Side-chain changes in a minibinder for 6-carboxy-5,6,7,8-tetrahydropterin synthase

The target was bacterial 6-carboxy-5,6,7,8-tetrahydropterin synthase.

Target sequence: MILRKEYWFEAAHFIYNHPGKCRNLHGHSYKLFVLLEGQVNAETGMIIDFDDLSKVVVEKVISKLDHRFLNDLIPLSTAENISVWIWEQLKPELPALCQIEVYETTDNCVIYRGA

Starting binder sequence: GLNMTPDERIARLYELADRLFAAFRYYERGGSRRDRRLARRAHARYHEVLQVIFTLEWAVRLARQ

This is the structural model for those sequences.
Amino acid sequence: MILRKEYWFEAAHFIYNHPGKCRNLHGHSYKLFVLLEGQVNAETGMIIDFDDLSKVVVEKVISKLDHRFLNDLIPLSTAENISVWIWEQLKPELPALCQIEVYETTDNCVIYRGA
Amino acid sequence: GLNMTPDERIARLYELADRLFAAFRYYERGGSRRDRRLARRAHARYHEVLQVIFTLEWAVRLARQ
Repeated sequence: MILRKEYWFEAAHFIYNHPGKCRNLHGHSYKLFVLLEGQVNAETGMIIDFDDLSKVVVEKVISKLDHRFLNDLIPLSTAENISVWIWEQLKPELPALCQIEVYETTDNCVIYRGA
Repeated sequence: GLNMTPDERIARLYELADRLFAAFRYYERGGSRRDRRLARRAHARYHEVLQVIFTLEWAVRLARQ
């Protein structure tokens, strides 16, 4: 069984490493889907509590990326590299993590499965 | 005439962005033609405000170096 939860963060990056030129600064509202695959725990009726999942995702990802210049953490901050970075923050805390999906725009999505 | 600091101006812009995002999410859930129009408008204005915020935040960062 797979659960999926949506998160949002707002961040910016420079395209050509020319800071101070506003035309090179791009702000995005990123949509992040986090997917865990596992068995339903017989005692709780859940794979994981969504609030517990959200505490991990907020602490490890959202709090670090939201309202930030992504180049400070991810120098080449393409949607692909952002996806790999997010996976590496989450996977040690969420062993059941099977997929993430990062939308940079409404249409542009990267799907990453850890390999 | 308020003499707001850059940080206060940015905080007010985030309050506006939050309202626009909430409006976008509210109308996005609606099924009517009007709801879709309002969602698109709210989302477009949200992105405009967000671009202004990051431009100002970058300018503040440069002034503090």

All structures and binding outcomes here were computed predictions, not measurements.

The first step made two changes, Y14W in the binder's first helix and E57M in its second, and the predicted complex appeared more stable than the starting one. Y14 had rested against the target's H67, and the larger tryptophan kept that contact while also reaching the target's E10. Methionine lay against the target's F69 as glutamate had, offering a less polar partner for the ring. Either change could have helped, and both went into the parent, the best design so far on which each step was built.

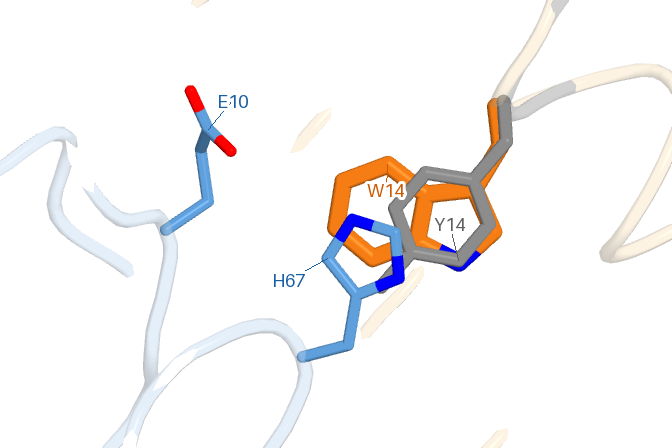
Y14W beside target E10 and H67, with the old side chain in gray, the new one in orange and target residues in blue. These views use one predicted model apiece and draw its polar contacts as dashes; the discussion ignores those that don't recur across predictions.

A17K, in the first helix, was predicted to render the binder more potent. Alanine had made no lasting contact, whereas lysine lay along the target's E10 and formed a salt bridge with it. The binder's L50 also gained contact with the target's H28. The added contacts probably helped in this particular parent, and K17 was carried forward.

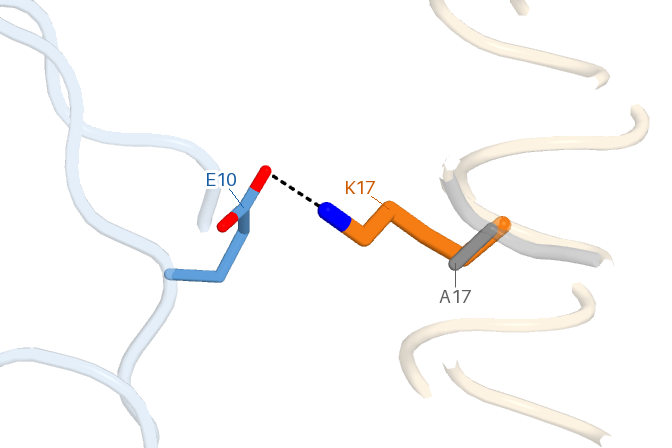
A17K beside target E10.

With F54T and M57K, both in the second helix, predicted affinity fell sharply. F54 had nestled among the target's E10, A11, A12, G27, H67 and F69, with M57 also against F69. The variant could not be placed reliably on the target, so its contacts were unknown. Losing a large ring and adding a charge nearby could each have disturbed this patch. The parent was kept.

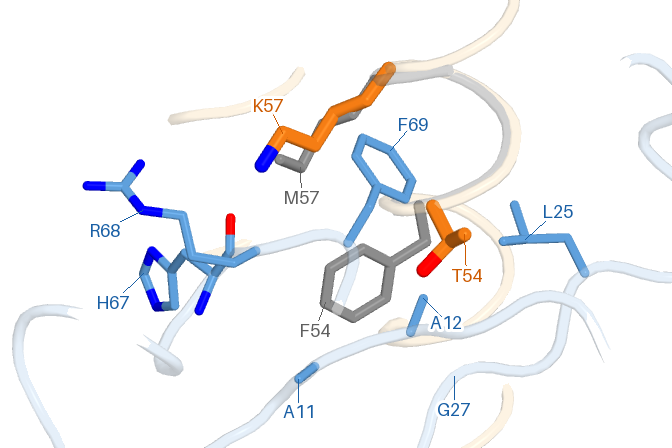
F54T and M57K laid onto the parent's pose, near target A11, A12, G27, H67 and F69.

The expected effect of W58Y and R61K, near the end of the second helix, was weaker binding. W58 had covered the target's F14, P19, C22 and F69. Tyrosine exchanged C22 for the target's L25 and hydrogen-bonded to the backbone of P19. Lysine preserved arginine's salt bridge to the target's D72 and also touched F69. These contacts did not readily explain the loss, and neither change was retained.

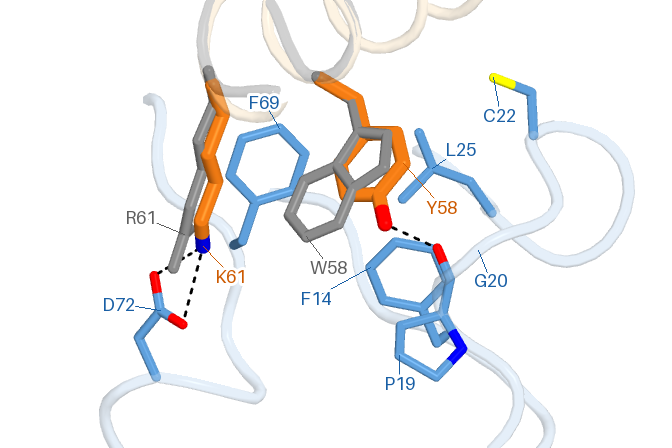
W58Y and R61K near target F14, P19, C22, L25, F69 and D72.

Next came K17M and L50R, and all told, this variant was predicted to bind far more weakly. In the parent, K17 paired with the target's E10, while L50, in the second helix, lay against E10 and the target's H28. No trustworthy arrangement emerged for the variant. Methionine could not form the salt bridge, and a long, charged arginine may have fitted poorly in leucine's place, but the two effects could not be separated. Both changes were dropped.

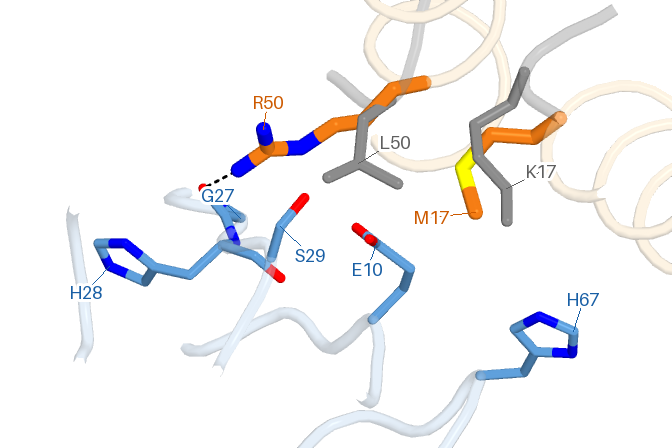
L50R and K17M near target E10, G27, H28 and S29.

Predicted binding strength for Y46H, in the second helix, was higher than for the parent. Tyrosine had hydrogen-bonded to the target's E10 and S29 and leaned on S29, while histidine kept only the bond to S29. The binder's Q51 settled against the target's G27 and lost its bond to the target backbone at L25. A smaller side chain may have let the helix sit more comfortably, though the contacts gave no clear reason. This variant became the parent.

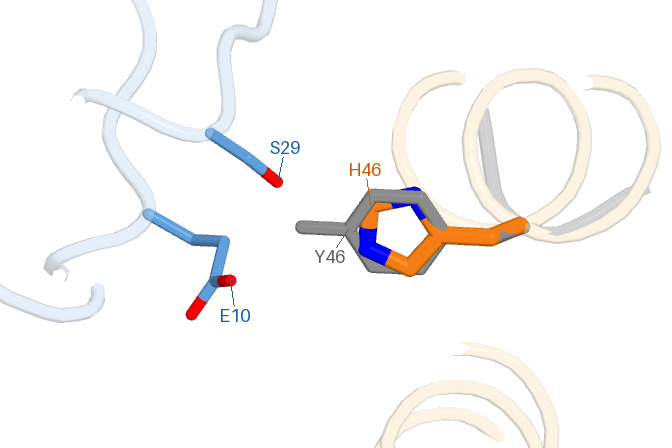
Y46H beside target E10 and S29.

Carrying K17Q and F21H in the first helix, the modelled complex appeared about as stable as the parent. Glutamine still touched the target's E10, without the salt bridge, and histidine took over phenylalanine's contact with the target's W8. At the target's S29, the binder lost the hydrogen bond from H46 and gained packing from L50. The charge at position 17 seemed dispensable here, but the parent stayed.

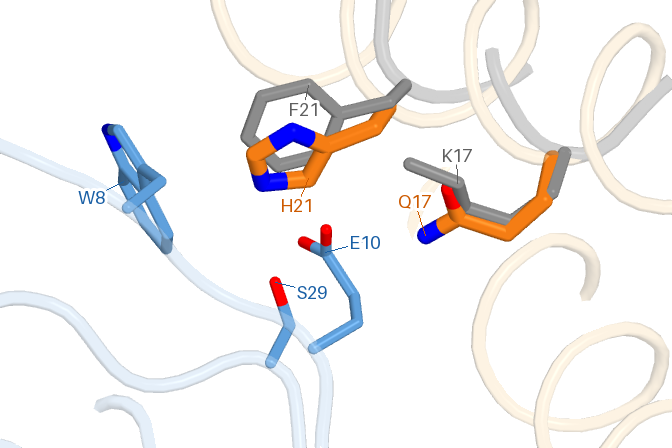
F21H and K17Q near target W8, E10 and S29.

H47Y and L50H, in the second helix, rendered the binder far less potent in the prediction. Position 47 only grazed the target's G27 before and after. H50 touched the target's E10, G27 and H28 and hydrogen-bonded to E10 and the H28 backbone, but the binder's Q51 and F54 both stopped packing against G27. The pair was discarded. Together with the L50R variant, it suggested that polar side chains suited position 50 poorly, although neither was tested alone.

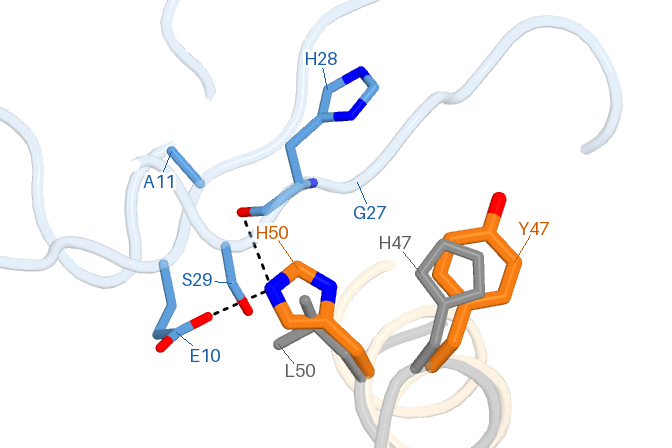
L50H and H47Y near target E10, G27 and H28.

With F21L, computed affinity stayed about where it was. Leucine did not maintain the ring's contact with the target's W8, and the binder's R25 lost its salt bridge to the target's E6. The binder's H46 switched its hydrogen bond from the target's S29 to E10. This part of the interface seemed forgiving, and F21 remained in the parent.

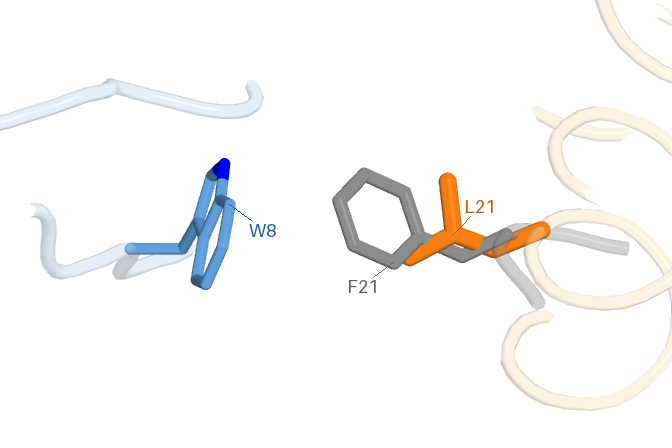
F21L beside target W8.

The predicted effect of W14R and W58Y was that binding got weaker. W14 had lain against the target's E10 and H67, whereas arginine only brushed H67. Y58 touched the target's F14 and F69, as W58 did in this parent. Elsewhere, the binder's F24 reached the target's W8, and H46 again swapped target partners from S29 to E10. Lost packing at position 14 was a plausible cause, but W58Y had now appeared in two weaker variants and may have contributed. Both tryptophans stayed.

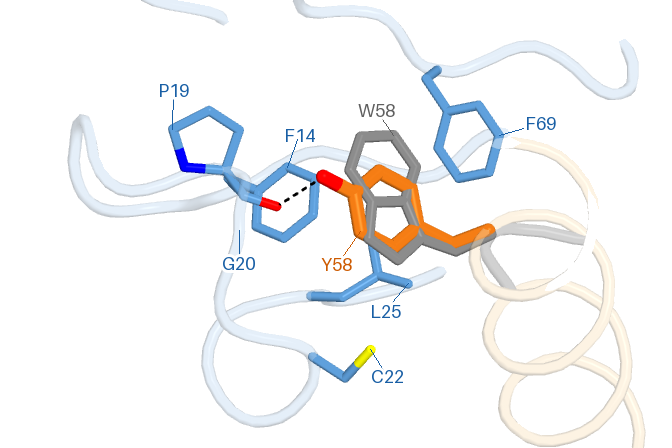
W58Y near target F14, P19 and F69.

All told, the K17R variant was expected to bind much like the parent. Arginine reproduced both lysine's packing and its salt bridge with the target's E10, as one long, positive side chain often can for another. The change was not kept.

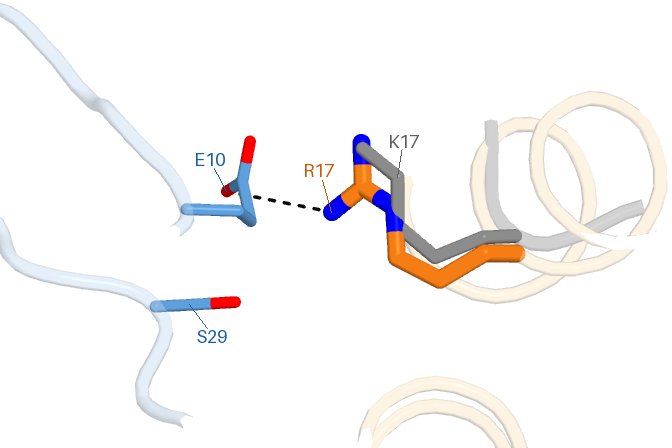
K17R beside target E10 and S29.

Modelled binding strength for T55S, in the second helix, seemed level with the parent. Threonine and serine both just skimmed the target's L25, so the missing methyl group probably had little to do at the interface. T55 remained.

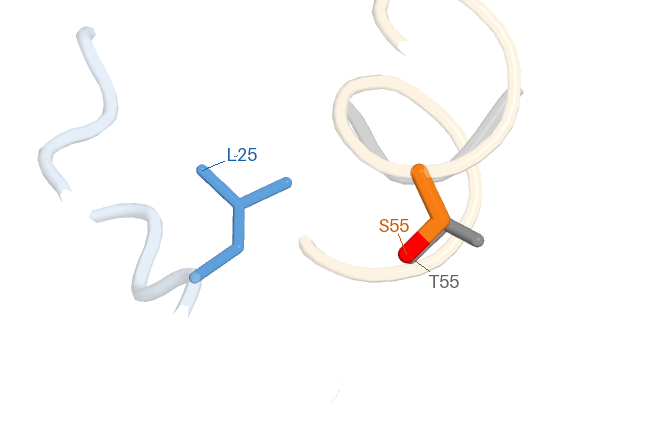
T55S beside target L25.

Carrying F54V and T55N, the predicted complex appeared far less stable than the parent. Of the ring's target partners, valine kept only A12, and otherwise touched the target's L25 and H26. Asparagine, like threonine, hardly met L25. The binder's H46, L50 and W58 picked up contacts, while Q51 lost its packing on the target's G27. Given the marginal role of position 55, the likelier cause was that valine could not fill the ring's space. The variant was set aside.

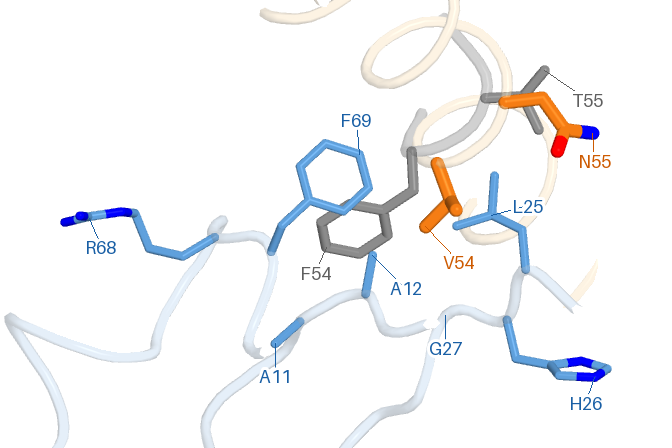
F54V and T55N near target A11, A12, L25, H26, G27 and F69.

F54Y and R61K were predicted to render the binder far less potent. Lysine held the salt bridge to the target's D72. Tyrosine stayed against the target's A11, A12, H67 and F69, added R68, and hydrogen-bonded to the target backbone at E10 and R68, but no longer packed against E10 or G27. Making room for its hydroxyl may have shifted the ring. R61K had also been in an earlier weaker variant and could have shared the blame. Neither was adopted.

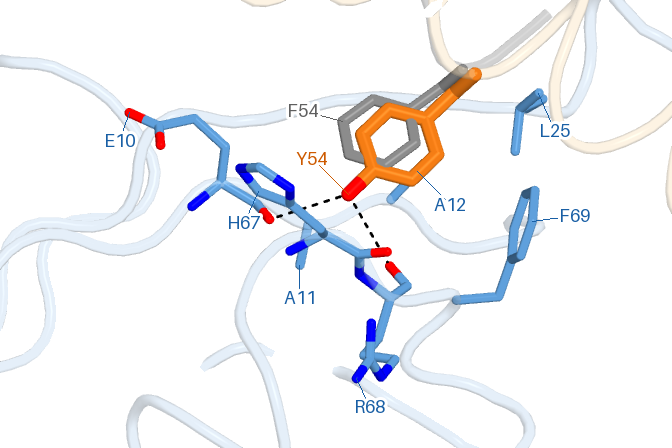
F54Y among target E10, A11, A12, H67, R68 and F69.

With K17A, D35S and H47E, predicted affinity was essentially unchanged. Alanine gave up the salt bridge to the target's E10, and position 35, early in the second helix, had no lasting contact either way. Where H47 had only grazed the target's G27, glutamate touched H28 and hydrogen-bonded to the side chain and backbone of S29. Among other shifts, the binder's Q51 and F54 lost packing on G27. Gains and losses may have cancelled, and the parent stood.

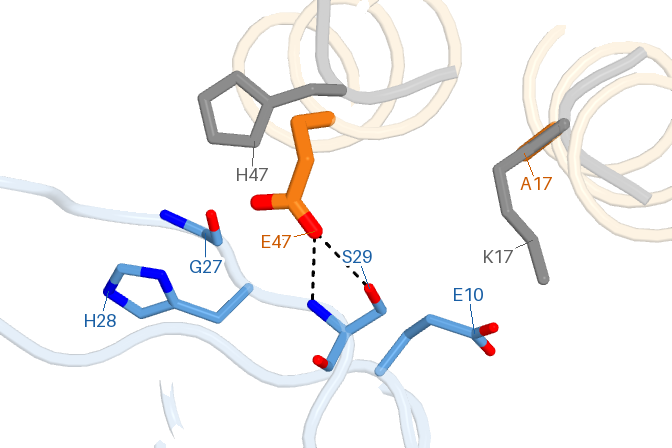
H47E and K17A near target E10, G27, H28 and S29.

The expected effect of D18H, H46K and Q51N was neither stronger nor weaker binding. Position 18, in the first helix, made no persistent contact with either side chain. K46 preserved the hydrogen bond to the target's S29. N51 preserved the bond to the backbone of the target's G27, while packing against that glycine passed to the binder's L50. These polar roles seemed transferable, and the parent was unchanged.

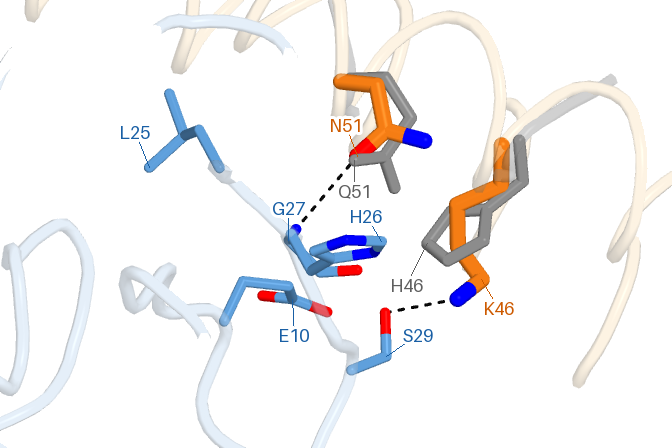
Q51N and H46K near target E10, G27 and S29.

All told, the variant with K17H, F21I and H46Q bound no differently in the prediction. Histidine touched the target's E10 without a salt bridge, and glutamine maintained the bond to the target's S29. Isoleucine lost contact with the target's W8, and, as with leucine there, the bridge from the binder's R25 to the target's E6 disappeared. These positions again looked tolerant, and none of the changes was kept.

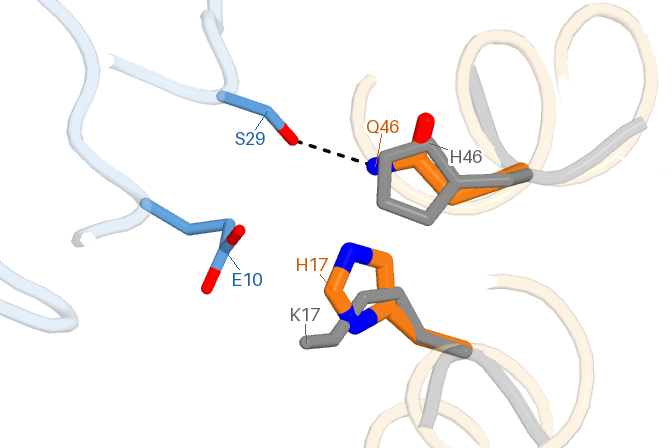
K17H and H46Q near target E10 and S29.

Computed binding strength for K17N seemed on a par with the parent. Asparagine replaced lysine's packing and salt bridge with a hydrogen bond to the target's E10. The binder's H46 also bonded to E10, while its D18 came close to that like charge. Hydrogen bonding may have been enough here, but K17 stayed in the parent.

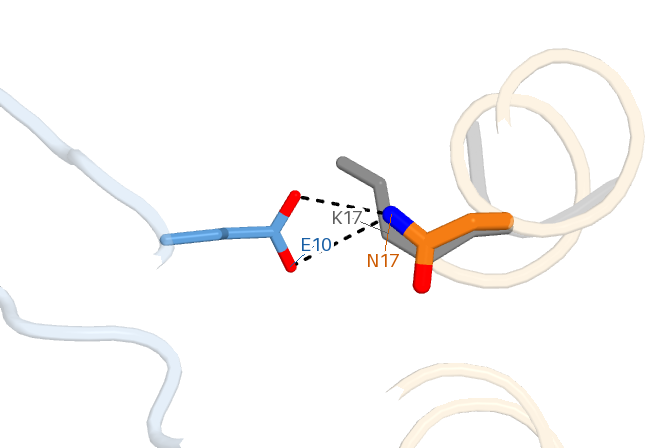
K17N beside target E10.

Carrying K17A, F21H and H43Y, the modelled complex appeared more stable than the parent. H43, in the second helix, had scarcely reached the target's T106, whereas the longer tyrosine rested against it. H21 kept phenylalanine's contact with the target's W8, joined by the binder's F24. Alanine let go of the target's E10, but the binder's H46 now packed there instead of bonding to the target's S29, which L50 now touched. K17A and F21H had each appeared in neutral combinations, making H43Y a plausible contributor, though no variant isolated it. All three were kept.

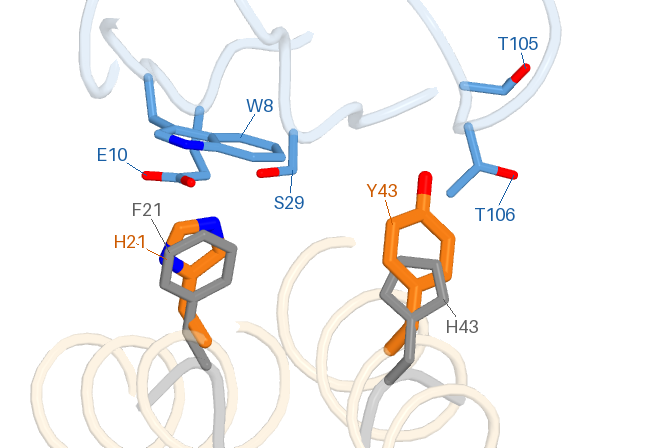
F21H and H43Y near target W8, E10, S29 and T106.

That variant was the best overall, with far better predicted binding than the start and a confidently modelled interface. It carried Y14W, F21H, H43Y, Y46H and E57M, with position 17 back at alanine.

Final binder sequence: GLNMTPDERIARLWELADRLHAAFRYYERGGSRRDRRLARRAYARHHEVLQVIFTLMWAVRLARQ

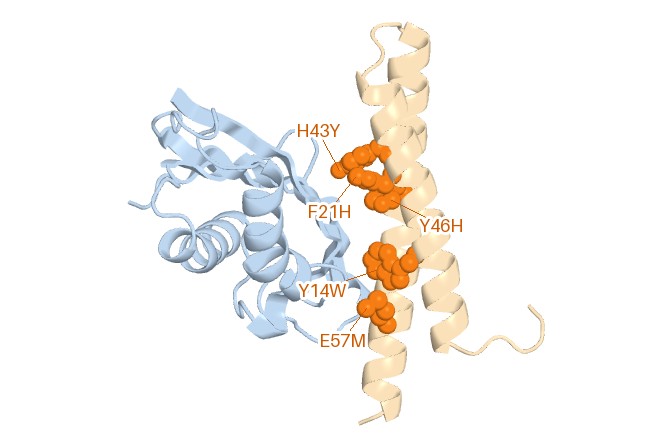
The whole final complex, with the target in pale blue, the binder in pale orange and side chains that differ from the start as orange spheres.

Above all, the predictions favored hydrophobic packing from the binder's second helix: phenylalanine at 54 among the target's A11, A12, G27, H67 and F69, and leucine at 50 against its E10, H28 and S29. Around these, the best design placed M57, W58 and R61 on the target's F69, with R61 also bridging to its D72. It set aromatic rings at 14 on the target's E10 and H67, at 21 and 24 on its W8, and at 43 on its T106. Histidine was favored over tyrosine at binder position 46, and both 46 and 51 tolerated other polar side chains. Positions 17 and 21 were permissive in later parents, where the salt bridges to the target's E10 and E6 appeared optional.

The predictions argued against smaller or hydroxyl-bearing residues at binder position 54, polar or charged ones at 50 and, less strongly, replacing W14, W58 or R61, although all those warnings came from combined changes. At 50 and 54, they favored a close nonpolar fit even over side chains that added hydrogen bonds.